# Reading a nanobody interface on a GRAM domain-containing protein

The surface our nanobody covers combines a strand with a neighbouring helix on a GRAM domain-containing protein from Gammaproteobacteria. Strands can offer backbone hydrogen bonds, while helices present side chains to pack against.

Target sequence: MESQTIKSTVAAVQNGVARADGKLSLTVSDLSFVPYNTQLGLGPYSIPRGEITKVEKCLGKGGGIMPVTRDALRITLDGGKQFEFILANPEDWLALLTA

Starting nanobody: QVQLVESGGGLVQAGGSLRLSCAVSGRTFSTLSLGWFRQAPGKEREFVAGIIGYGSRTYVADSAKGRFTISRDNAKNSVYLQMDSLKPEDTALYYCAADTKGVRLKDFSESDYDYWGQGTQVTVSS

Folding the sequences together gives this model.
Amino acid sequence: MESQTIKSTVAAVQNGVARADGKLSLTVSDLSFVPYNTQLGLGPYSIPRGEITKVEKCLGKGGGIMPVTRDALRITLDGGKQFEFILANPEDWLALLTA
Amino acid sequence: QVQLVESGGGLVQAGGSLRLSCAVSGRTFSTLSLGWFRQAPGKEREFVAGIIGYGSRTYVADSAKGRFTISRDNAKNSVYLQMDSLKPEDTALYYCAADTKGVRLKDFSESDYDYWGQGTQVTVSS
Repeated sequence: MESQTIKSTVAAVQNGVARADGKLSLTVSDLSFVPYNTQLGLGPYSIPRGEITKVEKCLGKGGGIMPVTRDALRITLDGGKQFEFILANPEDWLALLTA
Repeated sequence: QVQLVESGGGLVQAGGSLRLSCAVSGRTFSTLSLGWFRQAPGKEREFVAGIIGYGSRTYVADSAKGRFTISRDNAKNSVYLQMDSLKPEDTALYYCAADTKGVRLKDFSESDYDYWGQGTQVTVSS
């Protein structure tokens, strides 16, 4: 059975001072991030939704030290690994990820 | 910024029922993840039941499954714990707690909750 995209958006993944722009997509089974520029070493990522233990709002840094936006989410997985995405309307995504 | 006030505790005979209430004052109640924890004398505080923010999914600890039900009423800014088939082992101080930052889906821990009530005592006699 083919997975249908529930929602997708332009987003950026951030890791410390590093960031990469790309597309974040949600299906019933996975949260996927595909970077536009594959040379940045951030992504692609495929996150099984069943591995997500927590979703929370966080601050977006935009590749700097100082926060530049509140429009970001932190996704925590089994084992403690975390991903942070800067994206529009983070509360809409939070509701979908936790439904 | 969030205040939680529990009520409804008391003394009840084994096999009886009790309903705990928690009035929550703060901003957007429906986005809060809310939970009930309990602490018996000499024991660590443990998760009893939770209800996620942004939705209605609930979780109940194995020790309370089938006996306790968590619910909330967004119009009254209140979360409830209906406790049925009470046992002496349920005797504890029961706390209401809120997580204002996000939603936990598994591995519930008191460290995820940033606001806490004062607690209400439940005592179950044999």

All structures and binding effects here are computed estimates that await experimental confirmation. Numbering runs sequentially along each chain, without an antibody scheme. Target residues are marked as such; all others are the binder's. The baseline is the best design so far.

## 1. Positions 52, 56 and 106

In CDR2, Ile52 grazes target Thr98 and Ser56 has no steady partner. In CDR3, Lys106 contacts target Gly50 and Thr53 and salt-bridges target Asp78. Is predicted binding worse or better with leucine in place of Ile52, glycine in place of Ser56 and tyrosine in place of Lys106?

Result: Better, and this becomes the baseline. Leu52 packs against target Thr98, which gains hydrogen bonds from the backbones of Gly53, Gly55 and Gly56. Tyr106 keeps lysine's contacts except the salt bridge. Some other CDR3 contacts disappear, including Asp99's bridge to target Lys54. A closer CDR2 fit may outweigh those losses.

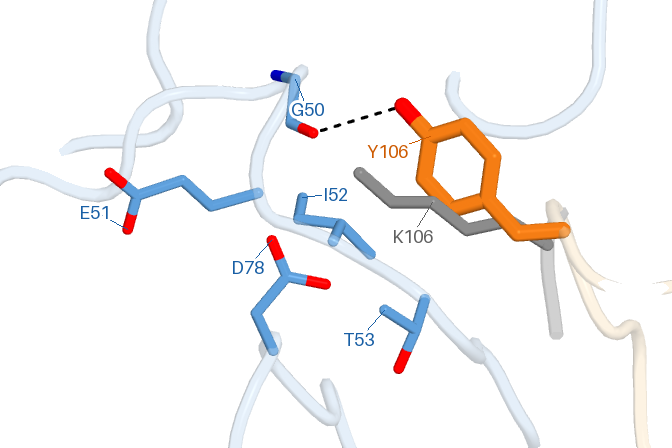
Tyrosine (orange) in place of Lys106 (gray), with target Gly50, Thr53 and Asp78 (blue). In every panel, a dashed line is a polar contact in that particular model; only those that persist from model to model count as bonds in the text.

## 2. Positions 53, 54 and 57

Gly53 bonds to target Thr98, Tyr54 rests on target Glu91 and Leu94, and Arg57 bonds to the target backbone from Leu97 to Ala99. Should we expect leucine in place of Gly53 and Arg57, with valine in place of Tyr54, to boost binding?

Result: No, expect a steep decline. No reliable pose emerges, perhaps because several contacts with the helix are disturbed together.

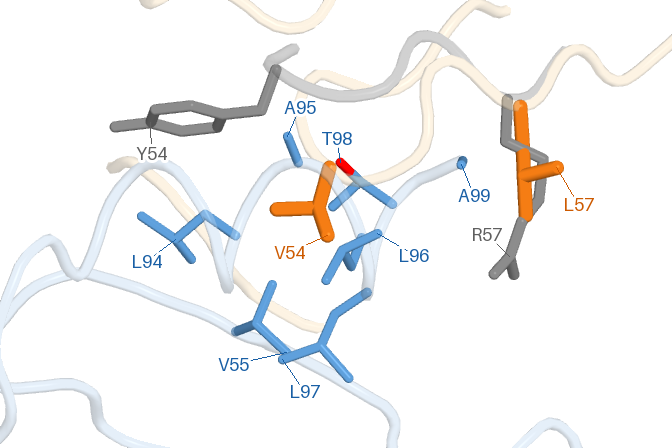
Leu57 and Val54 overlaid on the baseline pose, with target Leu94, Thr98 and Ala99.

## 3. Positions 56, 103 and 105

Gly56, Val103 and Leu105 pair backbones with target Thr98, Val55 and Thr53, respectively. Could glutamine in place of Gly56 and Leu105, with tryptophan in place of Val103, weaken the interaction?

Result: Yes, the predicted weakening is severe. The binder has no convincing placement; added bulk and polarity may disrupt the backbone pairing.

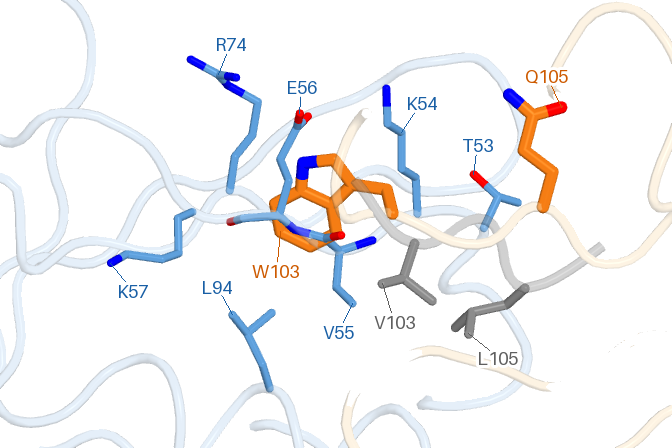
Trp103 and Gln105 overlaid on the baseline pose, with target Thr53, Val55 and Leu94.

## 4. Positions 55, 105 and 106

Gly55 bonds to target Thr98, Leu105 lies against target Ile52 and Thr53, and Tyr106 bonds to target Gly50. Can serine in place of Gly55, isoleucine in place of Leu105 and phenylalanine in place of Tyr106 be regarded as beneficial?

Result: No, they are predicted to be very detrimental. Ser55 makes its own hydrogen bond to target Thr98, but Leu52, Gly53 and Gly56 lose their hold there. Phe106, lacking a hydroxyl, loses the bond to target Gly50. Even modest substitutions apparently unsettle this fit.

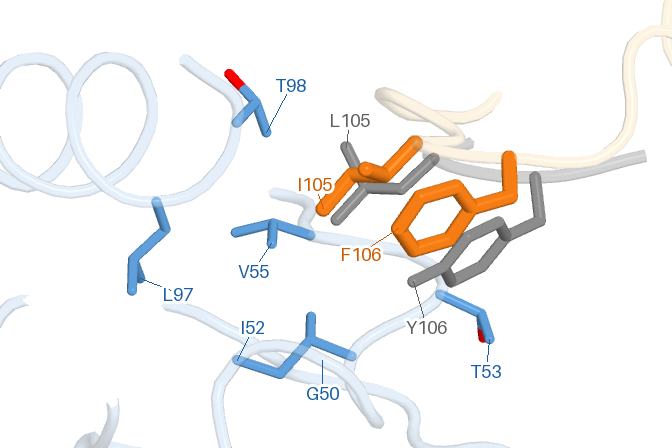
Ile105 and Phe106 mutations beside target Gly50, Ile52 and Thr53.

## 5. Positions 54, 101 and 105

Tyr54 meets target Glu91 and Leu94, Lys101's backbone bonds to target Lys54, and Leu105 meets target Ile52. Is modelled binding worse or better with tryptophan in place of Tyr54, tyrosine in place of Lys101 and lysine in place of Leu105?

Result: Far worse, with no dependable pose. Placing a charge against the target's hydrophobic Ile52 is one plausible cost.

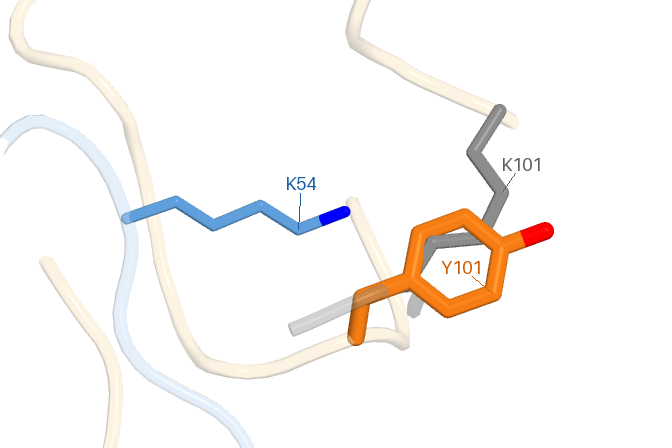
Tyr101 overlaid on the baseline pose, with target Lys54.

## 6. Positions 53 and 106

Gly53 bonds to target Thr98, while Tyr106 engages target Gly50 and Thr53. Should we expect alanine in place of Gly53 and threonine in place of Tyr106 to boost binding?

Result: Yes, a boost is predicted, and both mutations carry forward. Ala53 keeps the backbone bond, while Thr106 only brushes target Thr53. The contacts do not explain the gain, though alanine may steady the loop.

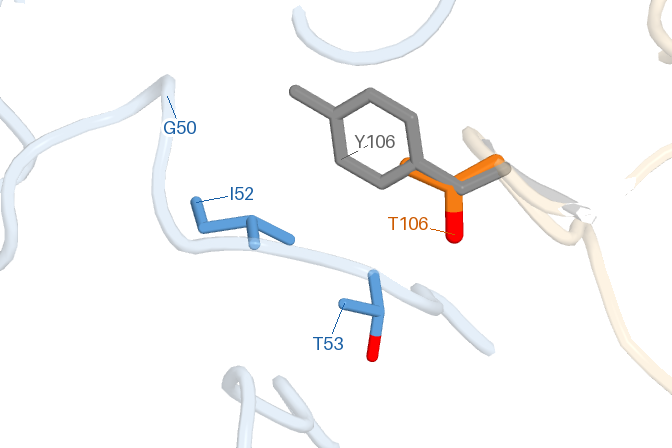
Threonine in place of Tyr106, with target Gly50, Ile52 and Thr53.

## 7. Positions 31, 52 and 106

Thr31 in CDR1 has no steady partner, Leu52 presses on target Thr98, and Thr106 grazes target Thr53. Could glycine in place of Thr31, threonine in place of Leu52 and lysine in place of Thr106 weaken the interaction?

Result: Yes, much weaker binding is expected. Salt bridges to target Asp78 and Lys54 return, but Thr52 scarcely reaches target Thr98, and Ala53, Gly55 and Gly56 lose their bonds to it. That network seems to matter more than the charge pairs.

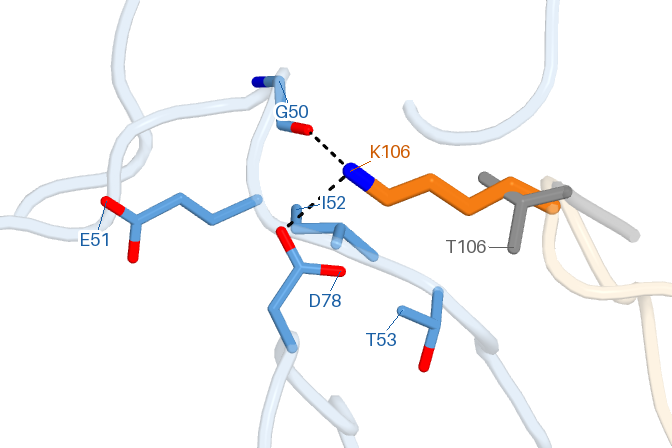
Lysine in place of Thr106, with target Gly50, Thr53 and Asp78.

## 8. Positions 54, 56 and 102

Tyr54 covers target Glu91, Leu94 and Ala95, Gly56 bonds to target Thr98, and Gly102 skims target Lys54 through Glu56. Can phenylalanine in place of Tyr54, arginine in place of Gly56 and aspartate in place of Gly102 be considered beneficial?

Result: No, the computed effect is strongly detrimental. The pose becomes uncertain, possibly because the glycine sites have little spare room.

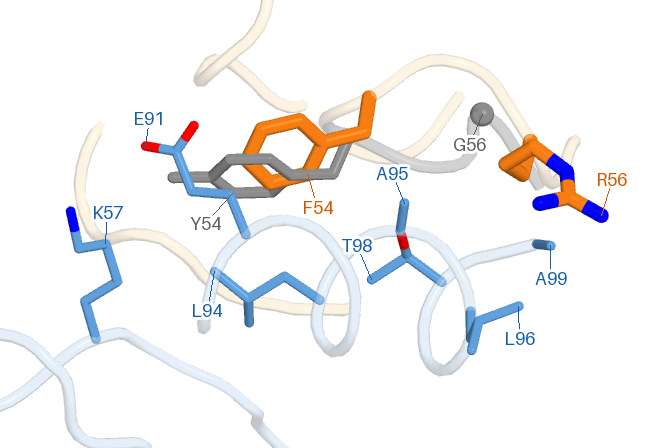
Phe54 and Arg56 overlaid on the baseline pose, with target Glu91, Leu94 and Thr98.

## 9. Positions 54, 101 and 102

Tyr54 lies on the target helix, while Lys101 and Gly102 meet the strand around target Lys54. Is predicted binding worse or better with tryptophan in place of Tyr54, tyrosine in place of Lys101 and asparagine in place of Gly102?

Result: Much worse, without a trustworthy pose. Candidate 5 shares both aromatic mutations, which casts suspicion on their bulk without isolating either.

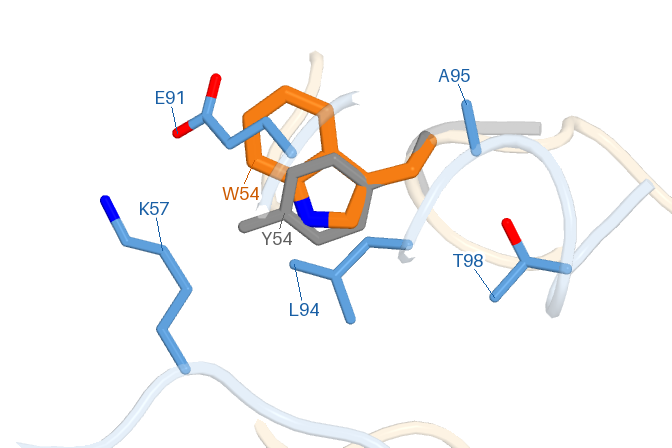
Trp54 overlaid on the baseline pose, with target Glu91, Leu94 and Ala95.

## 10. Positions 56 and 102

Gly56 pairs with target Thr98, and Gly102 passes close to target Glu56. Should we expect valine in place of Gly56 and aspartate in place of Gly102 to boost binding?

Result: No, expect a large decline, with no settled placement. Branched valine may resist a turn that glycine allows, or target Glu56 may repel the aspartate.

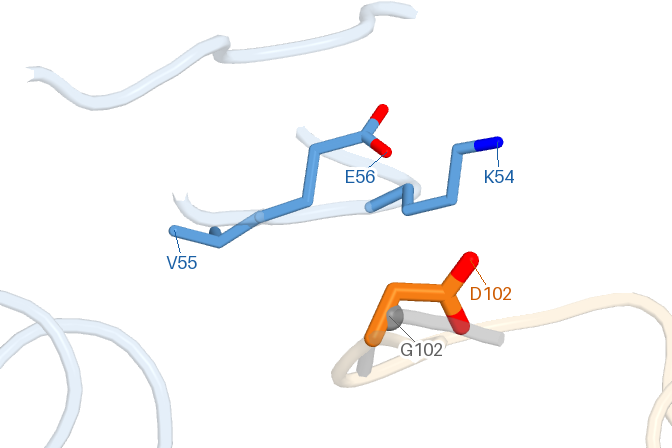
Aspartate in place of Gly102, with target Lys54, Val55 and Glu56.

## 11. Positions 53, 56 and 57

Ala53, Gly56 and Arg57 all bond to target Thr98 through their backbones. Could glutamine in place of Ala53, alanine in place of Gly56 and asparagine in place of Arg57 weaken the interaction?

Result: Yes, it is predicted to weaken greatly, and no clear pose remains. Side chains influence loop shape, so even backbone bonds may suffer.

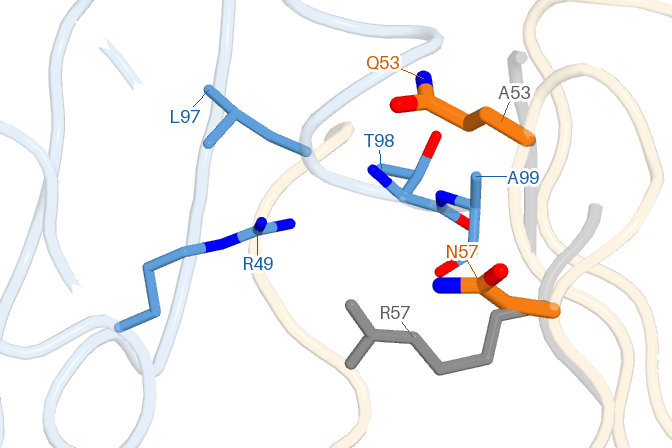
Asn57 and Gln53 overlaid on the baseline pose, with target Arg49, Thr98 and Ala99.

## 12. Positions 54, 55 and 56

Tyr54 rests on the target helix, and Gly55 and Gly56 bond to target Thr98. Can phenylalanine in place of Tyr54, alanine in place of Gly55 and leucine in place of Gly56 benefit engagement?

Result: No, they are modelled as highly detrimental. The binder cannot be placed reliably; losing both glycines may strain the turn.

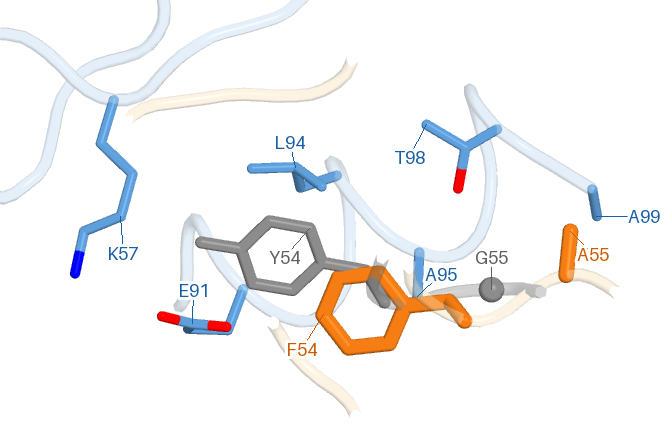
Phe54 and Ala55 mutations beside target Glu91, Ala95 and Thr98.

## 13. Positions 55 and 105

Gly55 bonds to target Thr98, and Leu105 sits against target Ile52 and Thr53. Is computed binding worse or better with serine in place of Gly55 and glutamine in place of Leu105?

Result: Far worse, with the pose in doubt. Candidate 4 retains a pose with Ser55 and hydrophobic Ile105, so polarity at 105 may add harm, though other positions also differ.

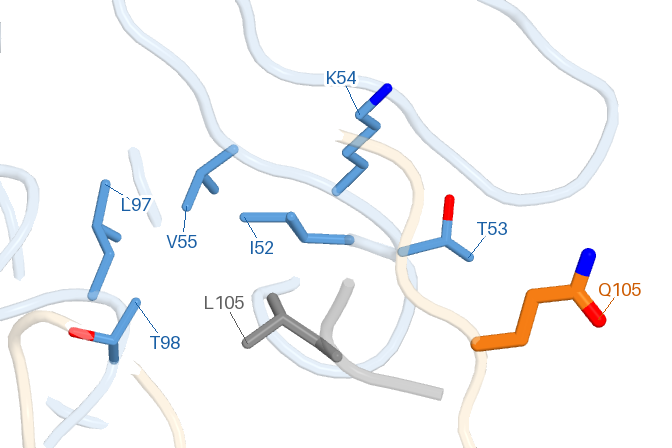
Gln105 overlaid on the baseline pose, with target Ile52, Thr53 and Val55.

## 14. Positions 52, 54 and 102

Leu52 touches target Thr98, Tyr54 covers the same helix, and Gly102 skims the target strand. Should we expect histidine in place of Leu52, with phenylalanine in place of Tyr54 and Gly102, to boost binding?

Result: No, expect a sharp decline. No credible pose appears. A ring at 102 could crowd the strand, or histidine could pack poorly.

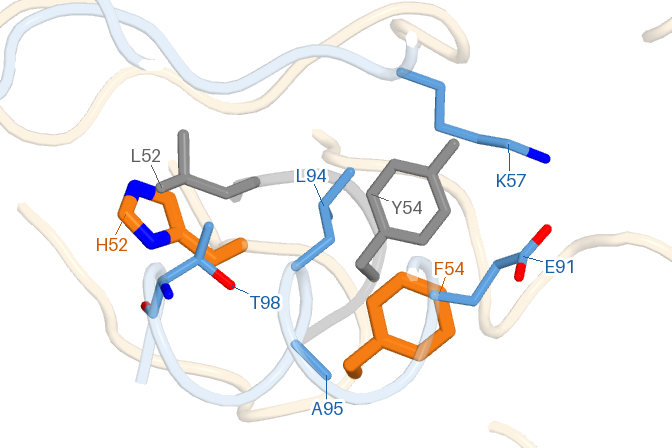
Phe54 and His52 mutations beside target Glu91, Leu94 and Thr98.

## 15. Positions 101, 106 and 108

Lys101 bonds to target Lys54, Thr106 brushes target Thr53, and Phe108 has no steady partner. Could glutamate in place of Lys101, glycine in place of Thr106 and tyrosine in place of Phe108 weaken the interaction?

Result: Unlikely; predicted binding stays similar, and the baseline stands. Glu101 keeps the bond, while Gly106 and Tyr108 make no lasting contact. The charge reversal is probably tolerated because position 101 bonds through its backbone.

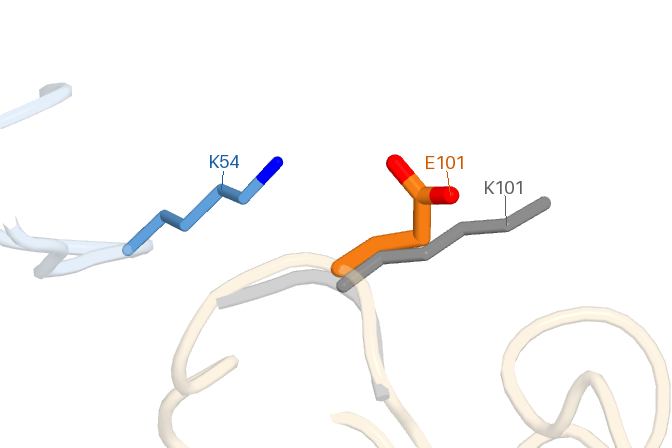
Glutamate in place of Lys101, with target Lys54.

## 16. Positions 53, 103 and 105

Ala53 bonds to target Thr98, Val103 nestles against target Val55 and Thr98, and Leu105 meets target Ile52. Can leucine in place of Ala53, aspartate in place of Val103 and methionine in place of Leu105 be regarded as beneficial?

Result: No, the predicted harm is large and the pose unresolved. Burying aspartate where valine packs is a likely contributor.

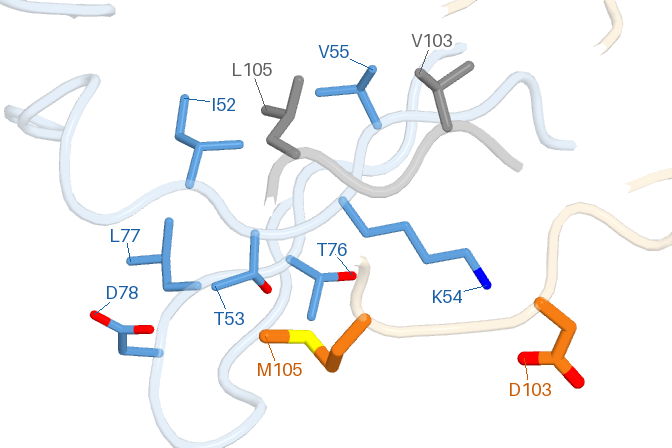
Met105 and Asp103 overlaid on the baseline pose, with target Ile52, Thr53 and Val55.

## 17. Positions 32, 106 and 107

Leu32 and Asp107 lack steady target contacts, and Thr106 just reaches target Thr53. Is predicted binding worse or better with isoleucine in place of Leu32, tyrosine in place of Thr106 and proline in place of Asp107?

Result: Better, and all three enter the baseline. Tyr106 again bonds to the backbone of target Gly50 and lies against target Thr53. Yet candidate 6 improves while losing this tyrosine, so Ile32 and Pro107, despite making no steady contact, may contribute by shaping the loops.

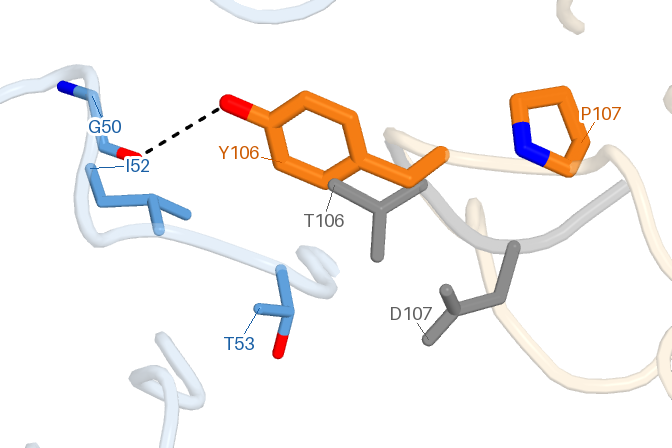
Tyr106 and Pro107 mutations, with target Gly50, Ile52 and Thr53.

## 18. Positions 52, 104 and 105

Leu52 meets target Thr98, Arg104 sits near the likewise positive target Lys54, and Leu105 meets target Ile52 and Thr53. Should we expect tyrosine in place of Leu52, glutamate in place of Arg104 and phenylalanine in place of Leu105 to boost binding?

Result: No, expect a major decline. Tyr52 keeps the packing, Glu104 salt-bridges target Lys54, and Phe105 also reaches target Lys54, Val55 and Thr98. These attractive contacts leave the loss unexplained.

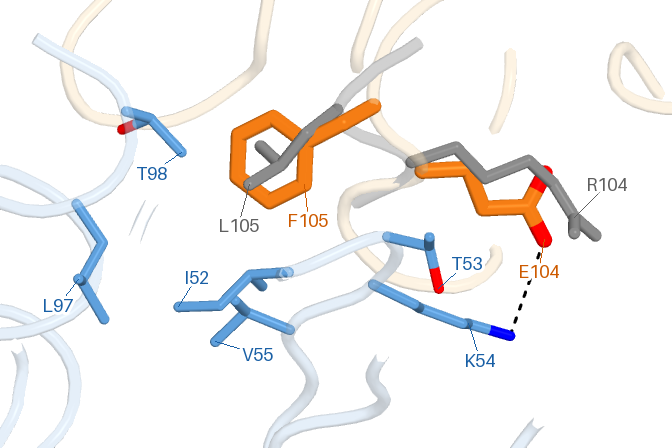
Phe105 and Glu104 mutations beside target Ile52, Lys54 and Thr98.

## 19. Positions 55, 57 and 106

Gly55 and Arg57 hold the helix end around target Thr98, while Tyr106 bonds to target Gly50. Could valine in place of Gly55, with leucine in place of Arg57 and Tyr106, weaken the interaction?

Result: Yes, a large loss is predicted, with no reliable pose. Leucine side chains cannot hydrogen-bond, and valine may crowd the turn.

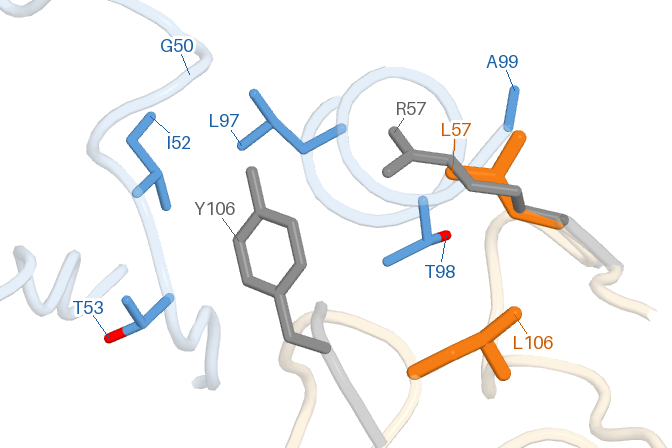
Leu57 and Leu106 overlaid on the baseline pose, with target Gly50, Thr98 and Ala99.

## What does this target want?

The best design is candidate 17, predicted to bind far better than the start, with a confidently modelled interface. It carries the mutations to Ile32, Leu52, Ala53, Gly56, Tyr106 and Pro107.

Final nanobody: QVQLVESGGGLVQAGGSLRLSCAVSGRTFSTISLGWFRQAPGKEREFVAGILAYGGRTYVADSAKGRFTISRDNAKNSVYLQMDSLKPEDTALYYCAADTKGVRLYPFSESDYDYWGQGTQVTVSS

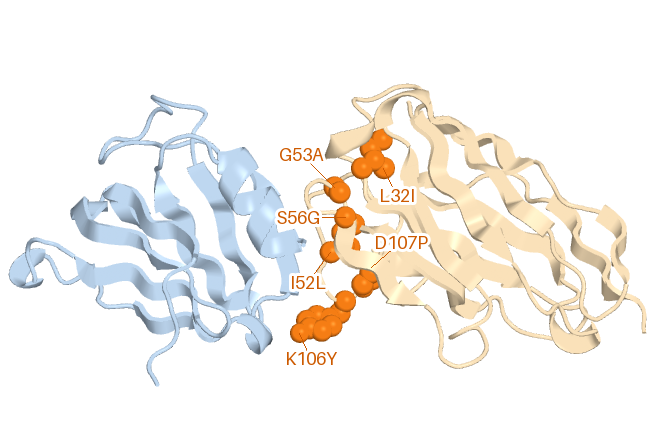
The final complex, with the target pale blue, the binder pale orange and side chains that differ from the start as orange spheres.

Every candidate combines mutations, so single-position preferences are inferences. In CDR2, the predictions favor a compact turn bonded to target Thr98: leucine at 52, a small residue at 53, and glycines at 55 and 56. Tyr54 covers target Glu91 and Leu94, while Arg57 bonds to the backbone at the helix end.

In CDR3, they favor backbone pairing with target Val55 and Thr53, supported by the moderate hydrophobic side chains of Val103 and Leu105, with glycine at 102. Position 101 accepts either charge, and 106 is fairly permissive, with tyrosine in the best design.

They argue against enlarging the interface glycines, putting polar or aromatic side chains at 103 or 105, and trading the hydrogen bonds around target Thr98 for salt bridges.